# Nanobody design against a Streptococcus mutans isochorismatase family protein

The target is an isochorismatase family protein from Streptococcus mutans, possibly a single domain of it.

Target sequence: MSKALIVIDIQEGLINLEPYARGQFIENTQKVIQHFRQHQDEVIFFRHSEGEGLLATETANWQIYHELQPYPEEKIVNKFYNSIFKETGLKEYLDSKGIDKLTLLECRQNFVLMFLQKWLLNMAISLS

Starting nanobody, numbered sequentially along the chain: DVQLVESGGGLVQPGGSLRLSCAASGRSISDRTMGWFRQAPGKEREFVVAIFSDGKTIDAVSLEGRFTISRDNAKNTVYLQINSLRPEDTAVYYCASGGEEIYYGVGREDFYDYWGQGTLVTVSS

In silico complex, binder last:
């Protein structure tokens, strides 16, 4: 049974909006990433991607938060929907690697998530 | 048109293990995504783990791998194995059924169409 860690939307633009969320959360995230690496399990990074706005593709805010330091061989996937499976090719990739167990790691601190939802509501982007 | 009934809850000691069952009726769950959620007293319901129709599973890193979902399509039943129980695991545990589009998010209860009534797990000190 092969496993993967899915690191979801830990991006410059989101982390830098909430300095409070950086300290312990980033340290814990680094420890979890290293745990999976040490066990030869995959680590896959997801970037939430937009055409415009805070997480517009190819911007500094859109990049994986720099302290996570993805290895060159680690997969980075751009997603345009909340689902990590929708139009990402993830299921096919997992099948090709024989990966059957996923562990999700996301920035779920109330301040960061609530701020993003409020910001998106003000921009009228994702709730319609 | 799917009815879900959880069972197996009860009082357990810290460090113990417990297996919850979710029996489905009315429709086969073989092509559905099945999940477990929990709600501790005074808290919002939170995602625990889910299993796709192809057998892949998703859990949250905060649960430290202590929760394992499985399914038995022949019995139309889903299970939750909870190991190394802690007092903070005290909650009502809910089984839920949704389509094949799974979301990774906590708080995304709106992707699940059917819910059980829950089974209480109490971890004593």
């Amino acid at each position: 049974m092969s496993k993967a860690l899915i690191v979801i939307d830990i991006q410059e633009g989101l982390i830098n909006l909430e300095p409070y969320a950086r300290g312990q959360f980033i340290e814990n995230t680094q420890k979890v990433i290293q745990h999976f690496r040490q066990h030869q399990d995959e680590v896959i990074f997801f970037r939430h991607s937009e055409g415009e706005g805070l997480l517009a593709t190819e911007t500094a805010n859109w990049q994986i938060y720099h302290e996570l330091q993805p290895y060159p061989e680690e997969k980075i996937v751009n997603k345009f929907y909340n689902s990590i499976f929708k139009e990402t090719g993830l299921k096919e990739y997992l099948d090709s690697k024989g990966i059957d167990k996923l562990t999700l790691l996301e920035c779920r601190q109330n301040f960061v998530l609530m701020f993003l939802q409020k910001w998106l509501l003000n921009m009228a982007i994702s709730l319609s | 048109d799917v009815q879900l009934v959880e069972s197996g809850g009860g009082l357990v000691q810290p460090g113990g293990s417990l297996r919850l069952s979710c029996a489905a009726s009315g429709r086969s769950i073989s092509d559905r995504t099945m999940g477990w959620f929990r709600q501790a007293p005074g808290k919002e319901r939170e995602f625990v783990v889910a299993i796709f129709s192809d057998g892949k599973t998703i859990d949250a890193v905060s649960l430290e791998g202590r929760f394992t979902i499985s399914r038995d399509n022949a019995k139309n039943t889903v299970y939750l194995q909870i190991n190394s129980l802690r007092p903070e695991d005290t909650a009502v545990y809910y089984c839920a059924s949704g389509g094949e589009e799974i979301y990774y998010g906590v708080g995304r209860e709106d992707f699940y169409d059917y819910w059980g009534q829950g089974t209480l797990v109490t971890v004593s000190s």

The site combines a target strand around L102 and L104, a charged patch formed by K91, D95 and D100, and a loop from N82 to F85. The binder's CDR2 pairs with the strand and meets the charges, while CDR3 reaches the loop. All structures and outcomes here are computed, and none has been tested by experiment.

Each design mutates the best design so far and replaces it only if predicted to bind better.

## 1. K56Y and G105N

It is through K56Y in CDR2 and G105N in CDR3 that the binder is modified, and its predicted affinity falls. Binder K56 forms salt bridges with target D95 and D100, which tyrosine cannot replace, whereas G105 has no stable contact. The variant cannot be placed reliably, and the lost charge is the likelier cause.

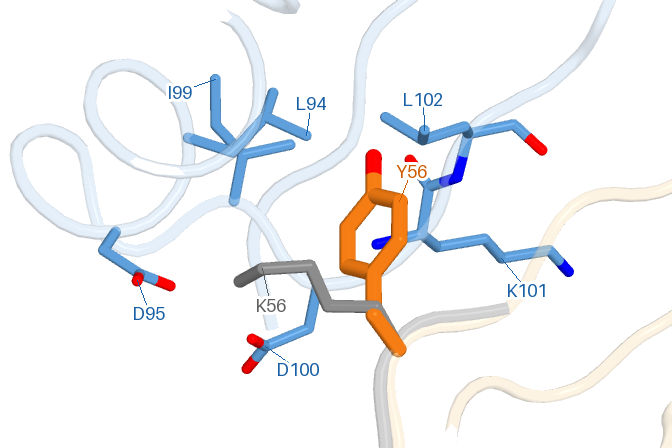
K56Y is overlaid on the earlier pose near target L94, D95 and D100, with the old side chain gray, the new one orange and target residues blue. In every panel, a dashed line is a polar contact in that particular model; the text follows the consensus of the predictions, so the two can differ.

## 2. Y103D and R108T

Against the starting design, the Y103D and R108T variant wins on predicted affinity. In CDR3, Y103 has no lasting contact, but aspartate, a good acceptor, hydrogen-bonds to target S83. Binder position 108 gives up only a glancing contact with target N82. The new bond plausibly explains the gain, and both mutations are carried forward.

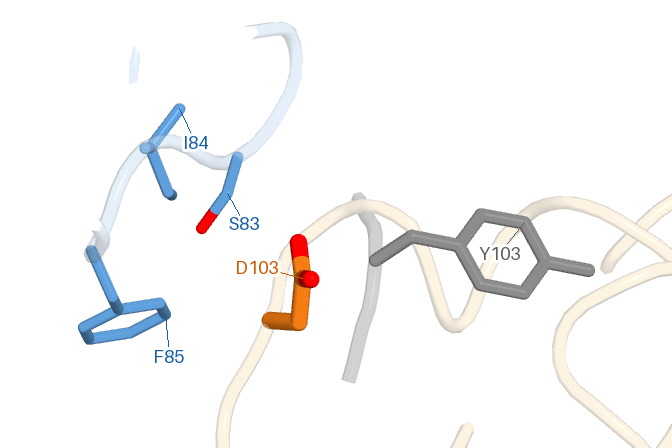
Y103D is shown beside target S83, I84 and F85, with the old binder overlaid on the new pose.

## 3. T108R and F111P

Against the best design so far, T108R with F111P is predicted to make a better binder. Neither CDR3 position holds a stable contact before or after, and binder Y104 stops packing against target S83, so the contacts do not explain the gain. Proline may stiffen the loop. The restored R108 and new P111 are kept.

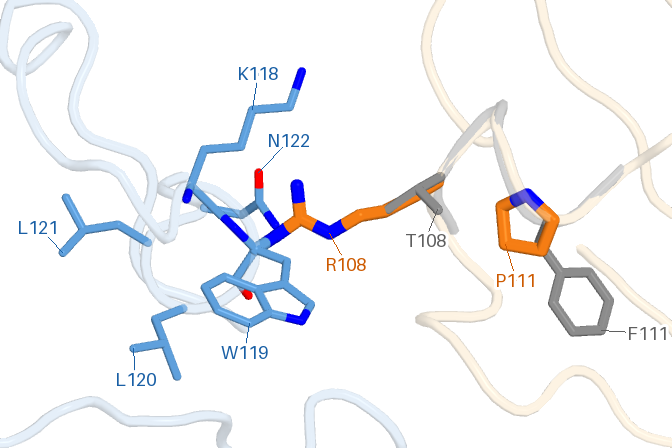
T108R and F111P are shown with target K118 to N122, with the old binder overlaid on the new pose.

## 4. F52Y and D59E

For predicted binding, F52Y with D59E is detrimental. Both lie in CDR2, where tyrosine still rests against target F85. Glutamate keeps the backbone bonds to target L102 and L104 but loses the hydrogen bond to target T103, perhaps because it is too long. The binder also repositions.

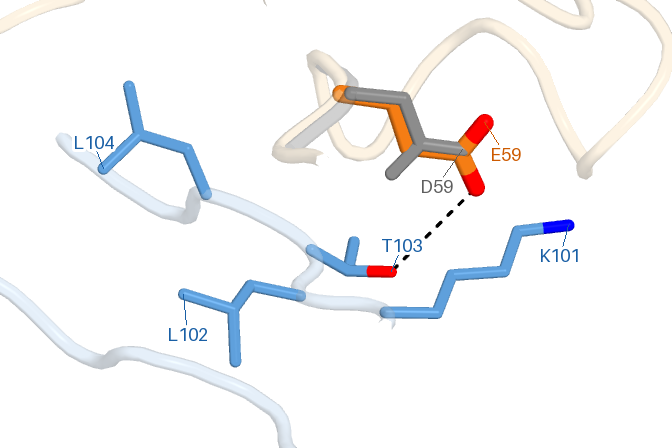
D59E is shown beside target K101 to L104.

## 5. T57E and I58T

The T57E and I58T changes seem to hurt predicted binding. Binder position 57 retains its backbone bonds to target D100 and L102, and position 58 still meets target L102 and L104, although the pose moves. Threonine may cover these leucines poorly, or the glutamate may be repelled by target D100.

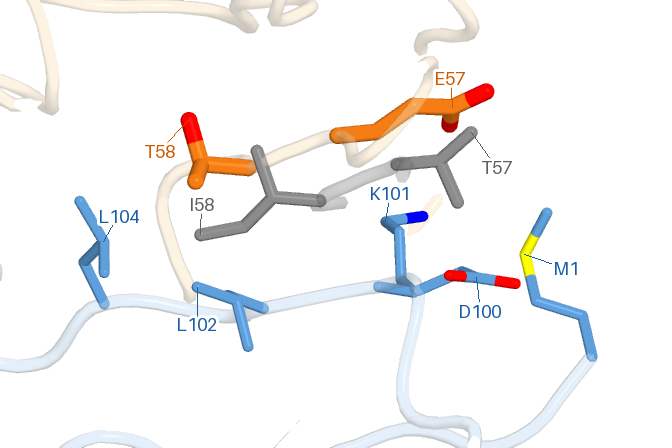
T57E and I58T are shown near target D100, L102 and L104.

## 6. K56A and I58W

With K56A and I58W, predicted affinity falls sharply, and no dependable pose emerges. Alanine cannot form the salt bridges to target D95 and D100, and tryptophan may be too bulky against target L102 and L104. Either could be responsible.

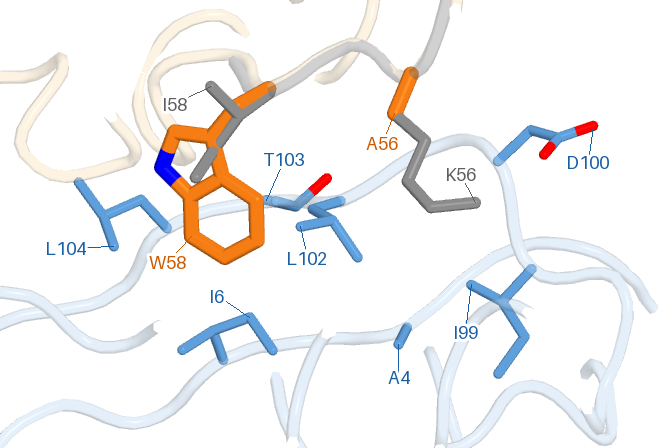
K56A and I58W are overlaid on the earlier pose near target D100, L102 and L104.

## 7. D54T and Y104L

Against the best design so far, the D54T and Y104L variant loses heavily on predicted affinity. In CDR2, threonine trades a salt bridge with target K91 for packing against K91 and F85. The new CDR3 leucine keeps contact with target N82 and adds I8. As the binder moves, its D59 and V61 lose backbone bonds to target L104, a disruption that probably outweighs the contacts gained.

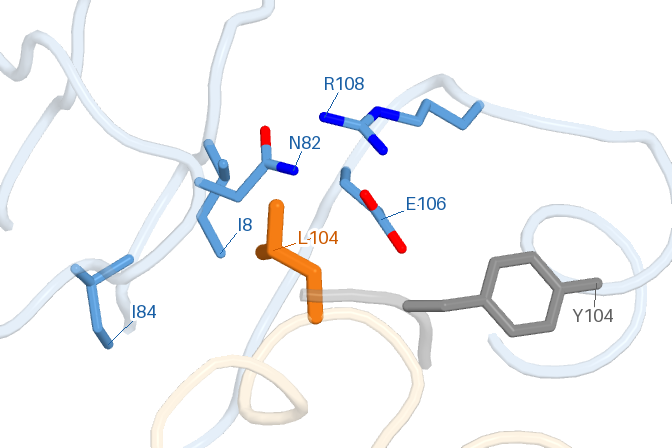
Y104L is shown near target I8 and N82, with the old binder overlaid on the new pose.

## 8. I58L

I58L is predicted to make a better binder. Both side chains pack against target L102 and L104, so the partners are unchanged. Leucine branches farther from the backbone and may fit this hydrophobic surface more closely. The mutation is carried forward.

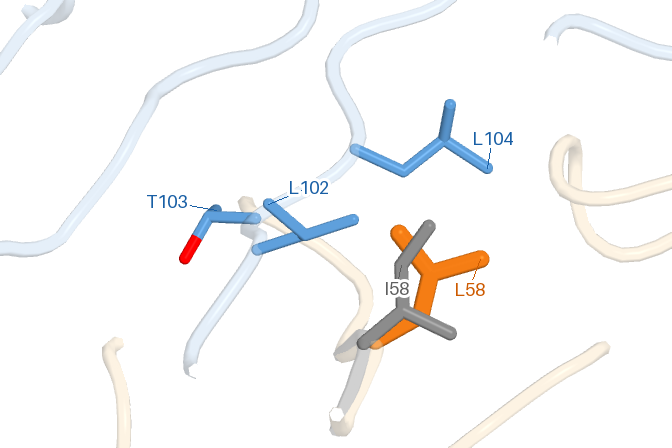
I58L is shown beside target L102, T103 and L104.

## 9. L58F and D103T

For predicted binding, L58F with D103T is roughly neutral. Phenylalanine keeps both target leucines and also reaches target F85. In the altered pose, binder position 103 loses its hydrogen bonds to target S83 and only grazes the loop. Gain and loss may cancel, and neither mutation is kept.

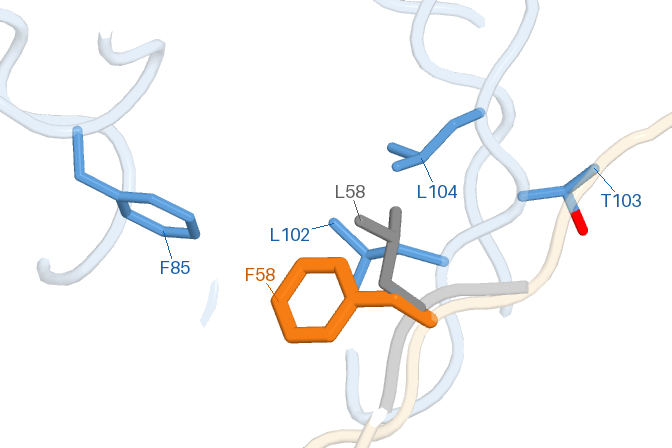
L58F is shown near target F85, L102 and L104.

## 10. D103N and P111F

The D103N and P111F changes seem to hurt predicted binding greatly. Asparagine stays against target S83 without hydrogen-bonding to it, and binder position 111 still has no stable contact. The pose moves, detaching binder V61 from target L104. Both the lost bonds and a more flexible CDR3 could contribute.

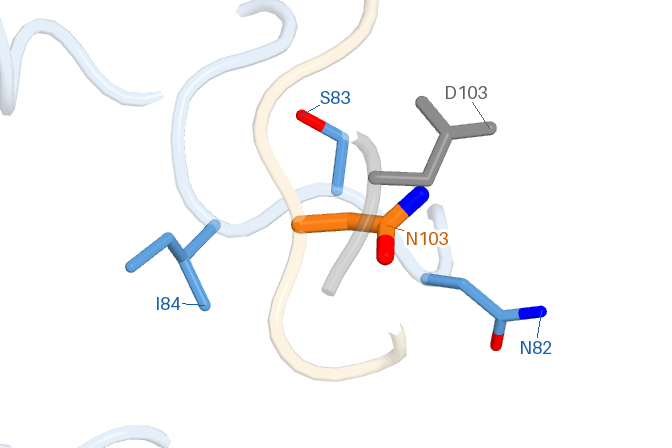
D103N is shown beside target N82, S83 and I84.

## 11. D103N and Y104N

When D103N and Y104N modify the binder, its predicted affinity falls. Binder N103 only brushes target S83, while N104 settles against target I84 in a changed pose. That contact apparently does not make up for the lost hydrogen bonds and aromatic ring.

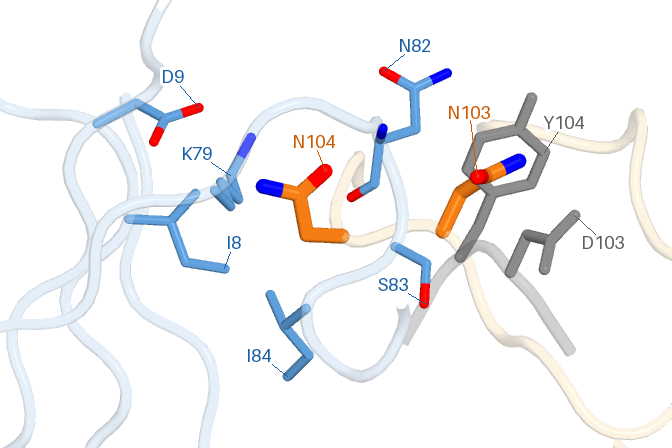
D103N and Y104N are shown near target N82, S83 and I84, with the old binder overlaid on the new pose.

## 12. Y104N

Against the best design so far, Y104N alone loses on predicted affinity. The tyrosine only skims target N82 and S83, and asparagine skims S83 alone. So small a difference explains little, but the binder moves, suggesting that the ring helps position CDR3.

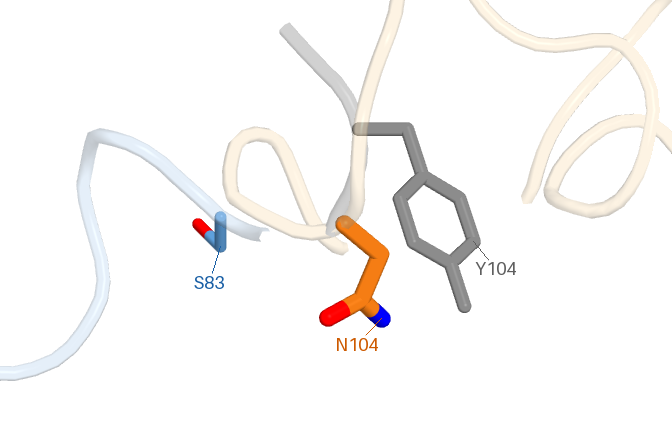
Y104N is shown near target S83, with the old binder overlaid on the new pose.

## 13. F52L and G105R

F52L with G105R is predicted to make a poorer binder. Leucine still meets target F85 but offers no aromatic ring. Arginine reaches target E106 and R108, which glycine does not, and the pose changes. Weaker packing or the loss of glycine's flexibility could be the cause.

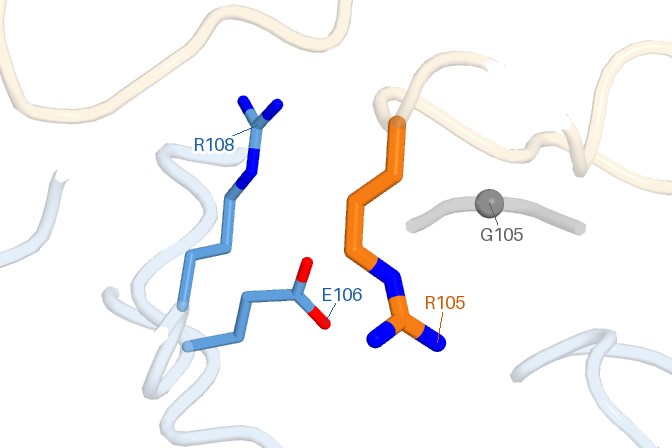
G105R is shown near target E106 and R108, with the old binder overlaid on the new pose.

## 14. D54N and R108S

For predicted binding, D54N with R108S is strongly detrimental, leaving the placement uncertain. Asparagine resembles aspartate in shape but cannot form the salt bridge to target K91. Binder R108 only grazes target N82 and is replaced in the successful design 2, so suspicion falls mainly on D54N.

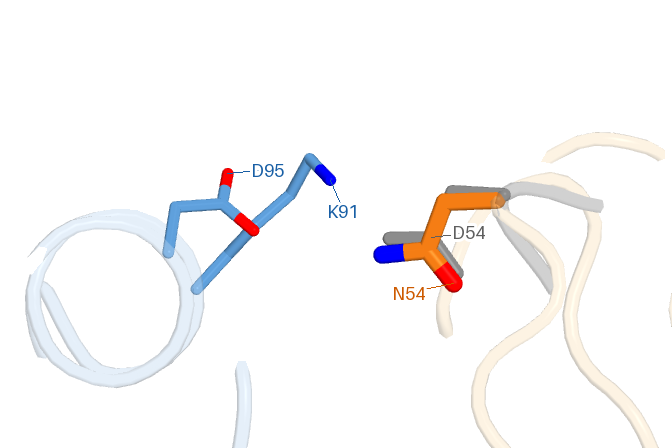
D54N is overlaid on the earlier pose near target K91 and D95.

## 15. K56S and V106M

The K56S and V106M changes seem to hurt predicted binding severely, and again no reliable pose is found. Serine gives up the salt bridges to target D95 and D100. In CDR3, V106 packs against target I8 and L104, where the longer methionine may fit poorly.

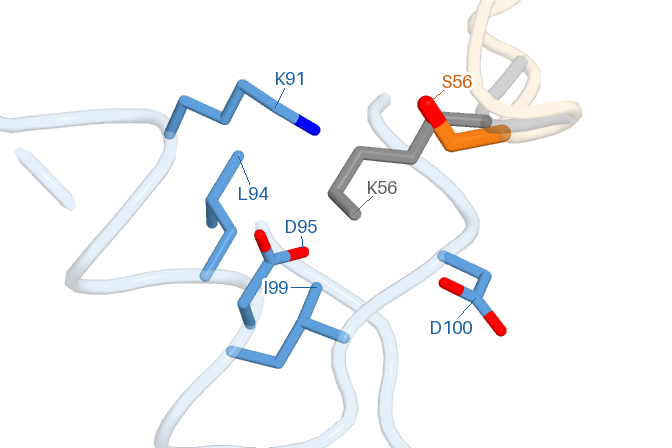
K56S is overlaid on the earlier pose near target L94, D95 and D100.

## 16. L58V

With L58V, predicted affinity falls. Valine still contacts target L102 and L104, but the binder repositions. Being one carbon smaller, the side chain probably fills the space less well.

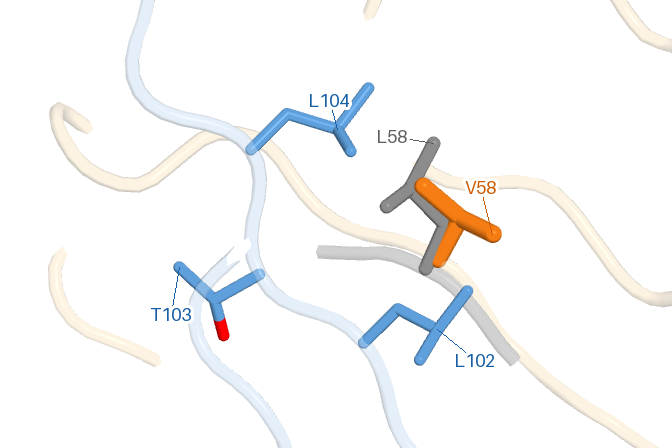
L58V is shown beside target L102, T103 and L104.

## 17. D59Q and E101D

Against the best design so far, the D59Q and E101D variant loses heavily on predicted affinity. Glutamine, like glutamate earlier, keeps the backbone pairing but loses the hydrogen bond to target T103 as the pose moves. In CDR3, position 101 goes from no stable contact to brushing target S83. The lost bond may matter, though it hardly explains so large a drop.

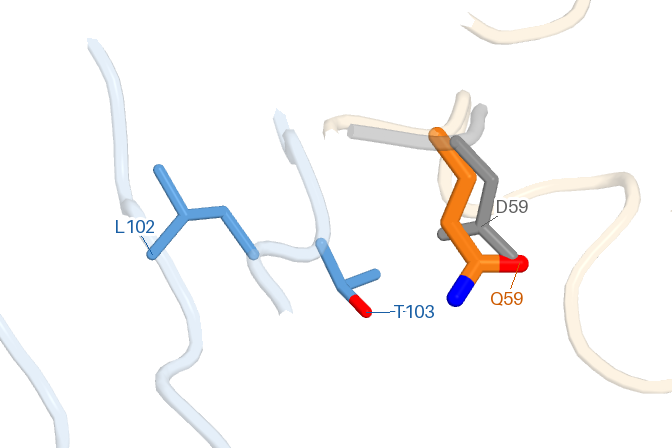
D59Q is shown beside target L102 and T103, with the old binder overlaid on the new pose.

## What the predictions favor

The best design overall is design 8, carrying I58L, Y103D and F111P. Its interface is modelled with confidence, and it is predicted to bind far better than the start.

Final sequence: DVQLVESGGGLVQPGGSLRLSCAASGRSISDRTMGWFRQAPGKEREFVVAIFSDGKTLDAVSLEGRFTISRDNAKNTVYLQINSLRPEDTAVYYCASGGEEIDYGVGREDPYDYWGQGTLVTVSS

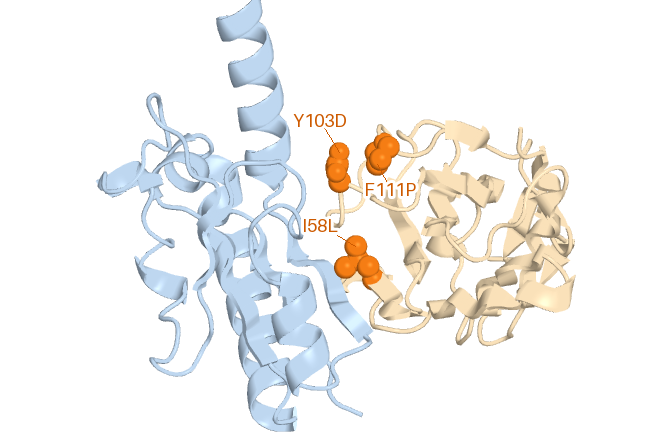
The final complex is shown with the target pale blue, the binder pale orange and side chains differing from the start as orange spheres.

The predictions favor a binder that pairs its backbone with the target strand through T57, D59 and framework V61, with the short aspartate at 59 also bonding to target T103. Hydrophobic packing comes from binder L58 against target L102 and L104, F52 against target F85, and V106 against target I8 and L104. At 58, leucine outperforms isoleucine and valine when changed alone.

They also favor complementary charges, with binder K56 facing target D95 and D100 and binder D54 facing target K91. In CDR3, they favor aspartate at 103 for target S83, tyrosine at 104 and, for unclear reasons, proline at 111.

The changes to avoid are neutralizing binder position 54 or 56, lengthening 59, shrinking 58 and placing asparagine at 104. Only the last two are tested alone, so the others remain inferences from paired mutations.